A tryptophan on a loop is the landmark of this site on peptide methionine sulfoxide reductase MsrB, an enzyme that repairs oxidized methionine. Around it lie other aromatic side chains, a methionine and several arginines. The binder is a 74-residue minibinder. Every structure and binding effect described here is a computational prediction, with no experimental measurement behind it.

Target sequence: MLTRRFILFSGAACLAGGTGLLSLLSKTAWQAHAASGNFPFALDDDEWRKRLTAQQYAILRRHGTERPYSSALNNEKRRGIFVCAGCEKELFSSTTKYDSRTGWPSFWMPISKEAVGESRDTSYGMVRTEIHCAYCGGHLGHVFNDGPPPTGLRYCMNGDAMLFKPFDS

Starting binder: MARAELEAALKLFENPDGRREAMRRFYLPFAKYTDDEEAQDEADDLAVMFFHGGGSISPAFLRRRMRRLISKVQ

Predicted complex (target, then binder):
């Protein structure tokens, strides 16, 4: 069971009146989002639920945000590669990771421009640039313009949307 | 939970140059306290609004919410 103790959702739960109709609308909206993305790695929702932990699913497929300081990857300092927890595509190198002092794992650049995609996000009454895995479409986090040199960007990622592959193991 | 730490963070938040550090200092005590879920949920919302808001949420609104939360943690 997922509660605010583990994951923060931006208002999606408020649409839970009339189970049958909302179920159809939610499924249609999910399928429309996935189809509009047209991602190379695609699974049915049931297959994603089997593949992912409940926490990973809530972030990658439902656009949840983990609580600040809740992921062990926030404090990960070893050299290695952060990969998508859904499809294991390489997303970020440890060389671009920095301590943003926000409580989320932060990077000033993805491992390549092709590793991530962007979309507009207006949740929480904010206009933000959403970042997702370019291979499976899984939600990762957001990018902001308050990051360090050389890019000035802060890729603020959910640690539980990623896995870490250290070089020395 | 030390009310004095929260008040100091609120005061630091009034300085535009110190707001990121102020919000971090304000939030951390709530990350460590699990006995008051309502207070922790409010603190989570404040952290998201500030760190993930891209500057769109007014500092005055955030200050009012922070002060209200301090009054609840006695």
């Amino acid at each position: 069971m997922l509660t605010r103790r583990f994951i923060l959702f931006s208002g999606a739960a408020c649409l839970a009146g009339g189970t049958g109709l909302l179920s159809l609308l939610s499924k249609t909206a999910w399928q429309a989002h996935a189809a509009s993305g047209n991602f190379p790695f695609a699974l049915d929702d049931d297959e994603w639920r089997k593949r992912l932990t409940a926490q990973q699913y809530a972030i990658l497929r439902r656009h949840g945000t983990e609580r600040p300081y809740s992921s062990a990857l926030n404090n990960e300092k070893r050299r290695g590669i952060f990969v998508c927890a859904g499809c294991e595509k390489e997303l970020f190198s440890s060389t671009t990771k920095y301590d943003s002092r926000t409580g989320w794992p932060s990077f000033w650049m993805p491992i390549s421009k092709e590793a991530v995609g962007e979309s507009r996000d207006t949740s929480y009454g904010m206009v933000r640039t959403e970042i997702h895995c370019a291979y499976c479409g899984g939600h990762l986090g957001h990018v902001f313009n308050d990051g360090p040199p050389p890019t000035g960007l802060r890729y603020c990622m959910n640690g539980d949307a990623m896995l870490f592959k250290p070089f020395d193991s | 939970m030390a009310r004095a730490e929260l008040e100091a963070a609120l005061k630091l938040f009034e300085n535009p140059d110190g707001r990121r550090e102020a919000m971090r200092r304000f939030y951390l005590p709530f990350a460590k306290y699990t006995d008051d879920e309502e207070a922790q949920d409010e603190a989570d919302d404040l952290a998201v609004m500030f760190f993930h808001g891209g500057g769109s949420i007014s500092p005055a609104f955030l200050r009012r919410r922070m002060r209200r939360l301090i009054s609840k943690v006695q």

That tryptophan is the target's W104. In the starting model, the binder's helix 3 runs past it and the target's R4, R5 and R67, while helix 2 faces the target's P68, Y69 and R101. The loop after helix 3 lies near the target's M126. Each variant is made from the running best, initially the starting binder, and compared with it.

## Tyrosine to phenylalanine at 27

Q: What does Y27F do in helix 2?

A: It ranks far worse. The binder's Y27 rests against the target's P68 and Y69, but with phenylalanine the model cannot place the binder reliably. Only a hydroxyl is removed, so that group may matter, although the modelled contacts do not show why.

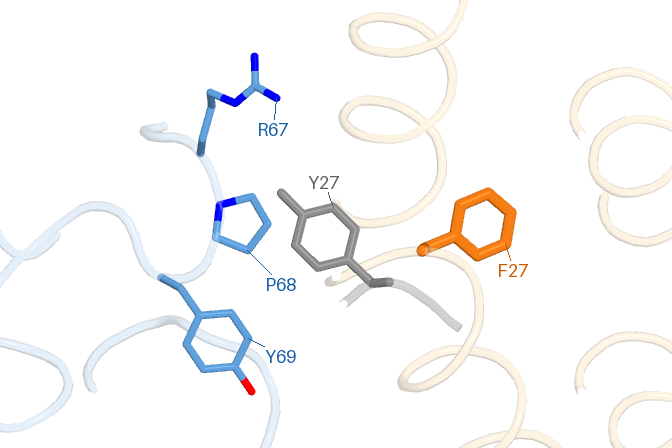
Y27F beside the target's R67, P68 and Y69, with the old side chain gray, the new one orange and target residues blue. Only one of the repeated predictions is pictured each time, with dashes for its possible hydrogen bonds; a bond that most other predictions lack is treated as absent in the text.

## Alanines in helix 3

Q: How does E37A+Q40A fare?

A: It comes out behind in the prediction. The binder's E37 lies against the target's R5, while Q40 hydrogen-bonds to R5 and touches R67. A37 makes no lasting contact and A40 only grazes R5. A new backbone hydrogen bond from the binder's A31 to R67 apparently fails to compensate, suggesting that at least one of the longer polar side chains is useful.

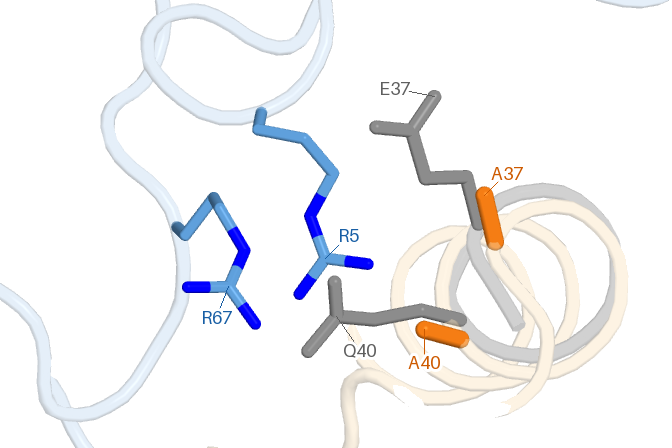
E37A+Q40A with the target's R5 and R67.

## A ring at position 20

Q: What happens with R20Y in helix 2?

A: Computed binding goes down sharply. The binder's R20 forms a salt bridge with the target's D146, despite sitting near the like-charged R154. Tyrosine avoids that repulsion but offers D146 only a hydrogen bond, and the binder's D41 loses its backbone hydrogen bond to the target's R4. The salt bridge seems worth the awkward neighbor.

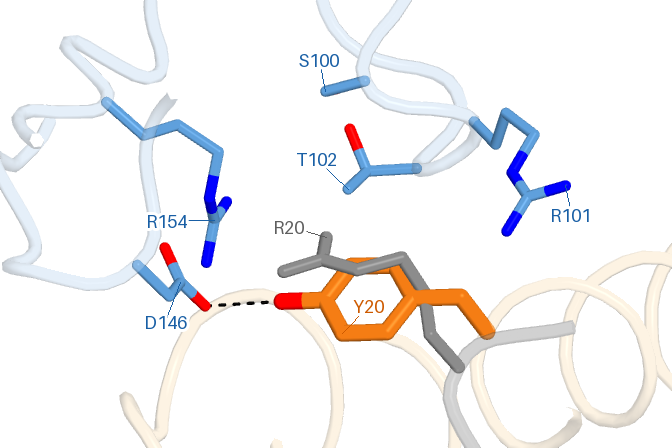
R20Y among the target's S100, R101, T102, D146 and R154.

## Positions 45 and 53

Q: Where does D45E+G53L land?

A: Far behind in the prediction. In the running best, D45 of helix 3 pairs with the target's R4, and the loop residue G53 brushes the target's M126 and F144. The variant has no dependable docked arrangement. The longer acid could misplace its charge, or leucine could crowd a turn suited to glycine, but the two effects cannot be separated.

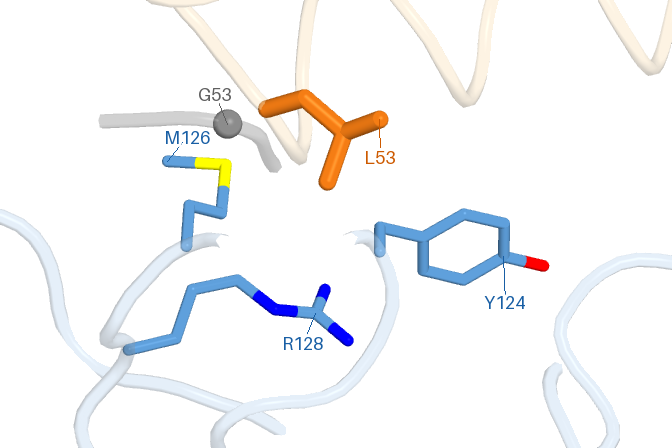
G53L near the target's Y124, M126 and R128.

## Positions 28 and 51

Q: What is the effect of L28F+F51T?

A: It is markedly inferior by the score. The binder's L28, in helix 2, leans on the target's Y69. F51, in helix 3, covers the target's T102 and W104 and makes a backbone hydrogen bond to R154. With both mutated, the binder's position becomes uncertain. Losing a ring beside W104 is a plausible cause, but so is added bulk beside Y69.

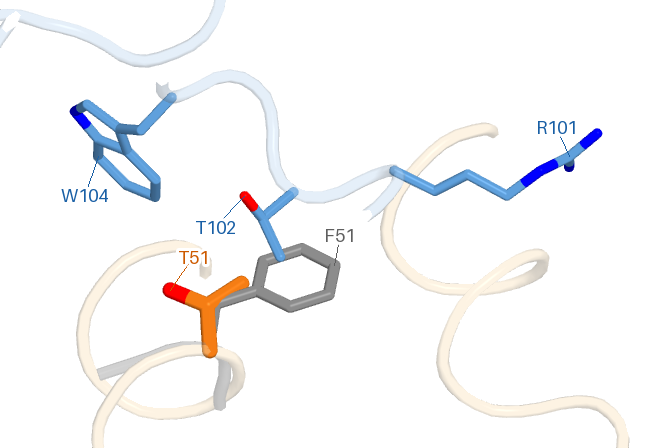
F51T with the target's R101, T102 and W104.

## Positions 49 and 56

Q: How does M49L+S56Q compare?

A: Computed binding goes up sharply, and this variant becomes the running best. The binder's M49, in helix 3, and S56, in the following loop, only skim the target's M126. L49 still makes light contact, now with Y124 too, whereas Q56 lies against M126 and hydrogen-bonds to the backbone of the target's V127.

Elsewhere, the binder's H52 trades contact with the target's C156 for M126, and E37 gains a backbone hydrogen bond to the target's R5. Glutamine's longer reach is an appealing explanation, though neither mutation is tested alone.

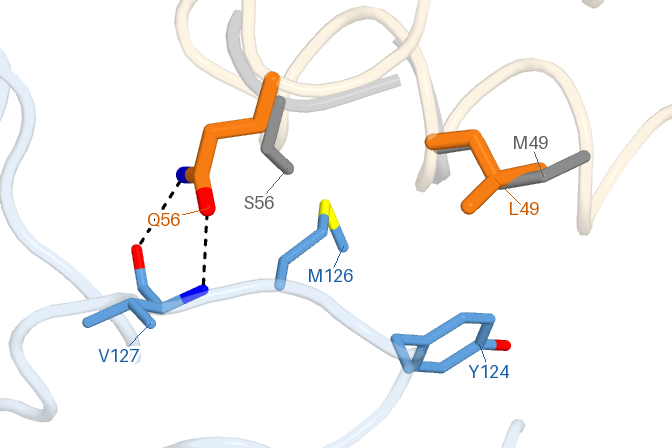
M49L+S56Q beside the target's Y124, M126 and V127.

## Reversing charges

Q: What comes of R24E+E37R?

A: The pair is predicted to diminish binding greatly. In helix 2, E24 keeps the old arginine's contact with the target's R101, adding a salt bridge to it and a hydrogen bond to Y69. However, the binder's E21 loses its own bridge to R101.

In helix 3, R37 gives up the glutamate's contacts with the target's R5. The binder's Q40 moves its hydrogen bond from R5 to R67, and D41 loses its backbone bond to R4. A positive charge facing these arginines may be the trouble, although R24E could contribute.

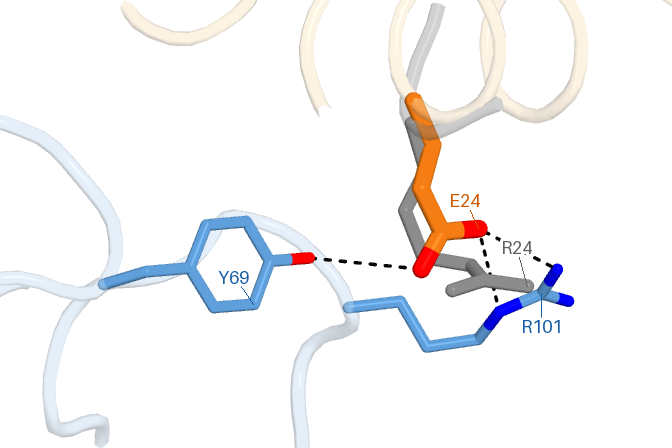
R24E with the target's Y69 and R101.

## A hydroxyl at position 51

Q: Does F51Y change the picture?

A: The ranking is about the same, and F51 stays. Tyrosine preserves the contacts with the target's T102 and W104 and the backbone hydrogen bond to R154. The binder's E37 backbone bond and D41 salt bridge to the target's R5 drop out, as does H52's contact with W104, with little net effect. There appears to be room for a hydroxyl but no reward for it.

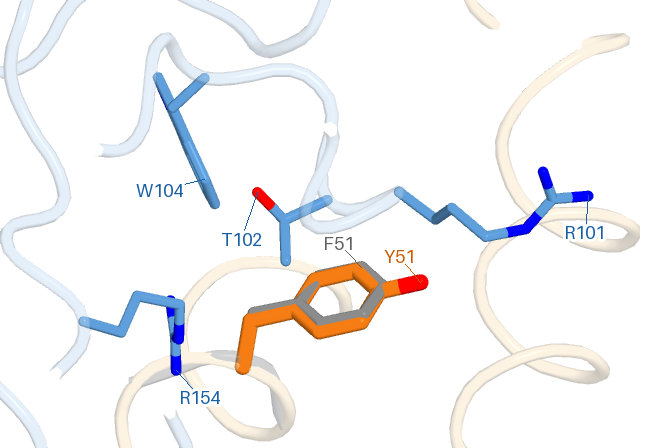
F51Y among the target's R101, T102, W104 and R154.

## Tryptophan in the loop

Q: What does Q56W do?

A: It ranks much worse. The binder's Q56 touches the target's M126 and hydrogen-bonds to the V127 backbone, while tryptophan finds no stable partner. Other contacts go too: the binder's I57 with M126, H52 with the target's W104, and E37's backbone bond to the target's R5. A slim, flexible polar side chain seems to fit here better than a bulky ring.

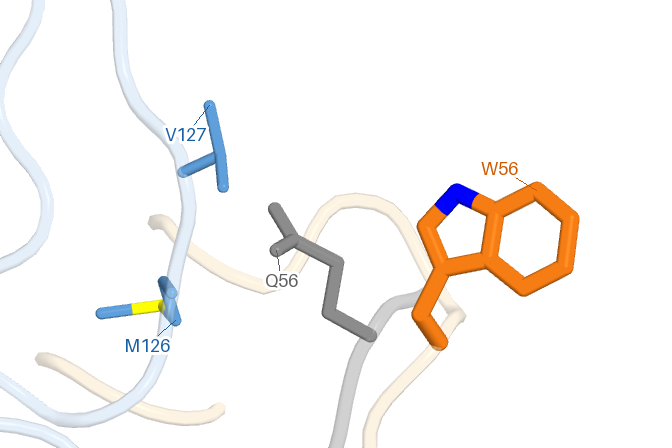
Q56W near the target's M126 and V127.

## Histidine to glutamine at 52

Q: How does H52Q fare at the end of helix 3?

A: It is superior by the score and joins the running best. The binder's H52 nestles among the target's W104, M126, R128 and F144, with a hydrogen bond to R128. Glutamine keeps that bond and the contacts with W104 and F144, while reaching C156 and easing away from M126. Its flexible amide may fit this pocket more comfortably than a rigid ring.

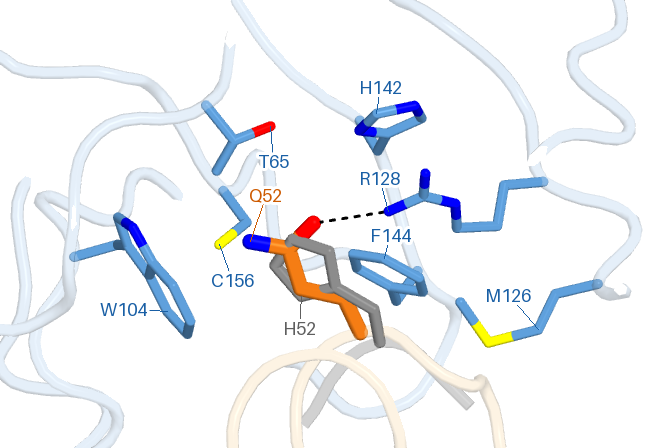
H52Q surrounded by the target's T65, W104, M126, R128, H142, F144 and C156.

## Positions 27 and 44

Q: What follows from Y27A+D44N?

A: Computed binding falls steeply. Alanine loses the tyrosine's hold on the target's P68 and Y69. In helix 3, D44 touches the target's L8 and forms a salt bridge with R67, whereas neutral N44 merely rests against R67 and P68.

The binder's R24, L28 and Q40 pick up new contacts, but E37, Q40 and D41 lose contacts with the target's R4 and R5. Either the missing ring or the missing charge could be responsible.

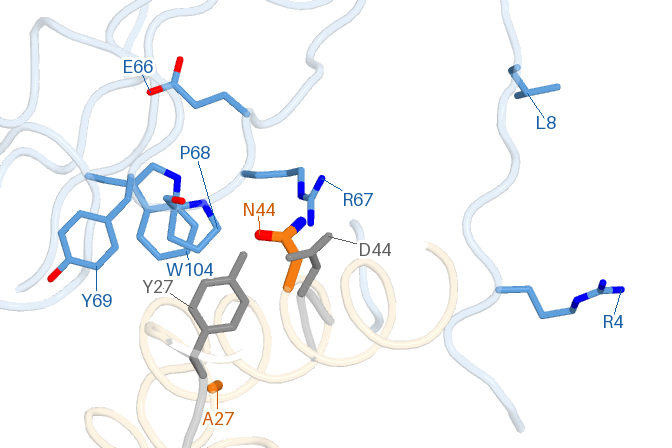
Y27A+D44N with the target's R4, L8, E66, R67, P68, Y69 and W104.

## Isoleucine to valine at 57

Q: What does I57V do in the binder's loop?

A: The prediction is essentially unchanged, so I57 is retained. Both side chains sit against the target's M126, which suggests that isoleucine's extra carbon adds little.

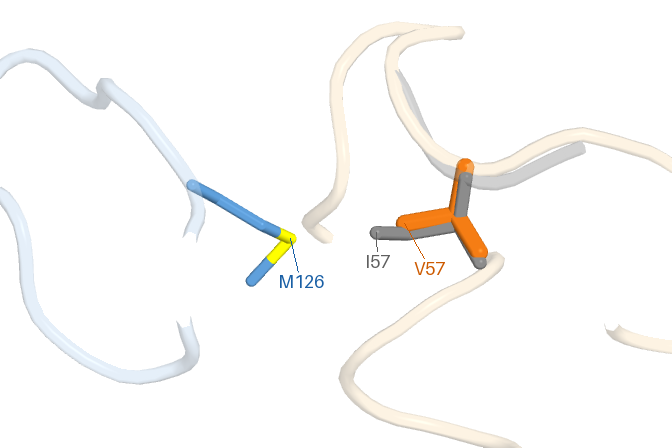
I57V beside the target's M126.

## Isoleucine at position 47

Q: How does A47I compare in helix 3?

A: It ranks worse. The binder's A47 just brushes the target's P68 and W104. Isoleucine presses more fully against P68, but the binder's D44 loses close packing with the target's R67, and F51 with W104. The branched side chain may gain its own contact by displacing more useful neighbors.

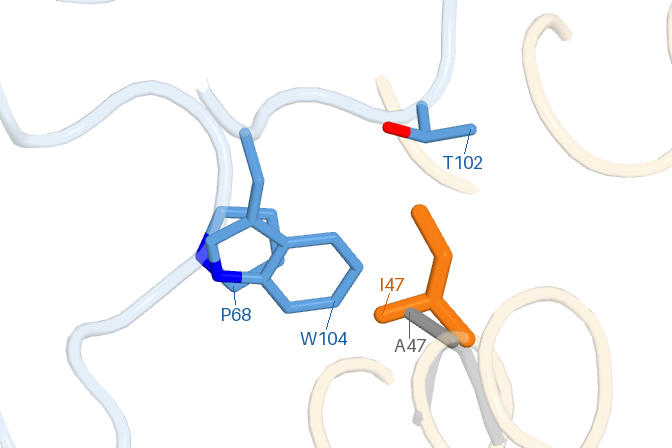
A47I with the target's P68, T102 and W104.

## Positions 47 and 54

Q: What about A47H+G54Q?

A: It comes out level in the prediction and is not carried forward. Where alanine makes only light contact, H47 meets the target's P68 and W104 and hydrogen-bonds to the T102 backbone. In the loop, G54 grazes the target's F144, while Q54 lies against it and hydrogen-bonds to the V127 backbone.

The binder also shifts: E37, Q40 and D41 lose contacts with the target's R4 and R5, and Q40 bonds to R67 instead. Gains and losses seem to cancel, so a larger residue at 47 is not always costly.

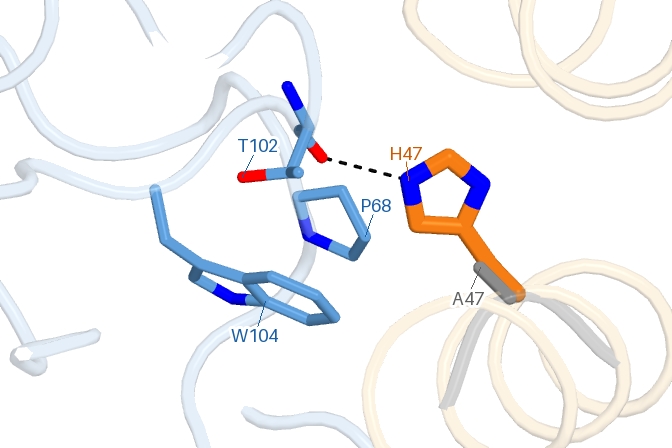
A47H near the target's P68, T102 and W104, with the old binder laid onto the new pose.

## Valine to isoleucine at 48

Q: What is the result of V48I in helix 3?

A: Computed binding holds steady, and V48 remains. Valine sits against the target's W104 and Y124. Isoleucine keeps both and also reaches the target's L8, but that extra contact brings no clear predicted benefit.

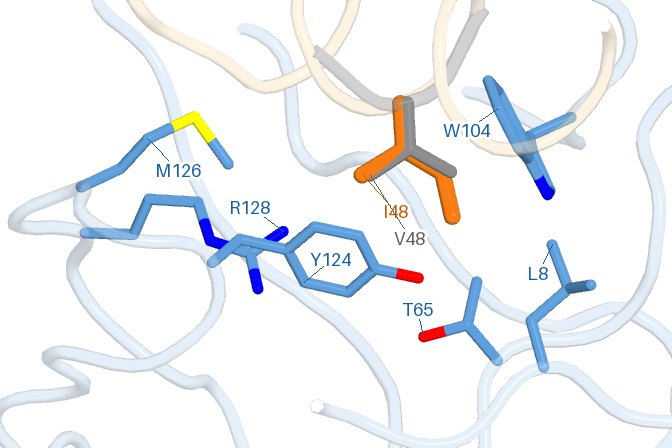
V48I among the target's L8, T65, W104, Y124, M126 and R128.

## Positions 27 and 51

Q: How does Y27F+F51I fare?

A: It is far inferior by the score. The running best sets Y27 against the target's P68 and Y69, and F51 against its T102 and W104, but the variant yields no trustworthy placement. Y27F alone has the same effect on the starting binder, so this says little about isoleucine at 51.

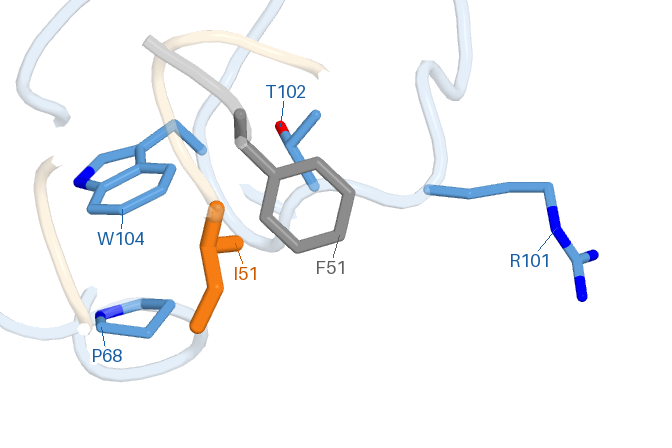
F51I with the target's P68, R101, T102 and W104.

The best design overall carries M49L+H52Q+S56Q. It ranks far better than the start, and its interface is predicted with confidence.

Final binder: MARAELEAALKLFENPDGRREAMRRFYLPFAKYTDDEEAQDEADDLAVLFFQGGGQISPAFLRRRMRRLISKVQ

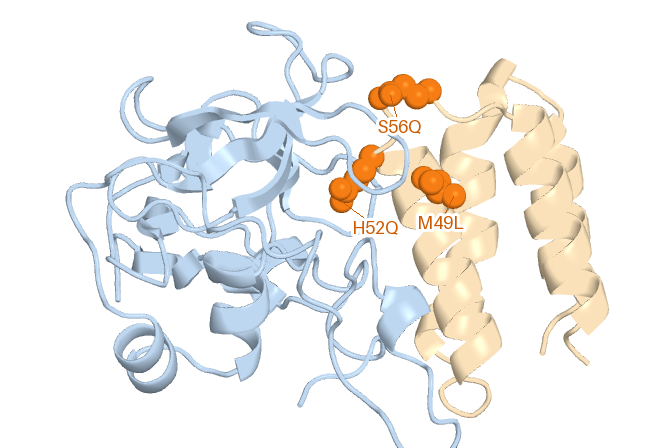
The whole final complex, with the target pale blue, the binder pale orange and side chains that differ from the start as orange spheres.

Around the target's W104, the predictions favor valine or isoleucine at binder position 48, phenylalanine or tyrosine at 51, and glutamine at 52, where it hydrogen-bonds to R128. Beside the target's M126 and V127, they favor leucine at 49 together with glutamine at 56, and accept isoleucine or valine at 57.

On helix 2, the favored residues are tyrosine at 27 against the target's P68 and Y69, and arginine at 20 opposite its D146. The target's R4, R5 and R67 appear best met by the acidic and polar face of E37, Q40, D41, D44 and D45, although that evidence comes from paired mutations.

The predictions argue against Y27F, R20Y, A47I and Q56W, and against reversing the charges at 24 and 37 together. Throughout, a new contact is worth judging alongside the ones it displaces.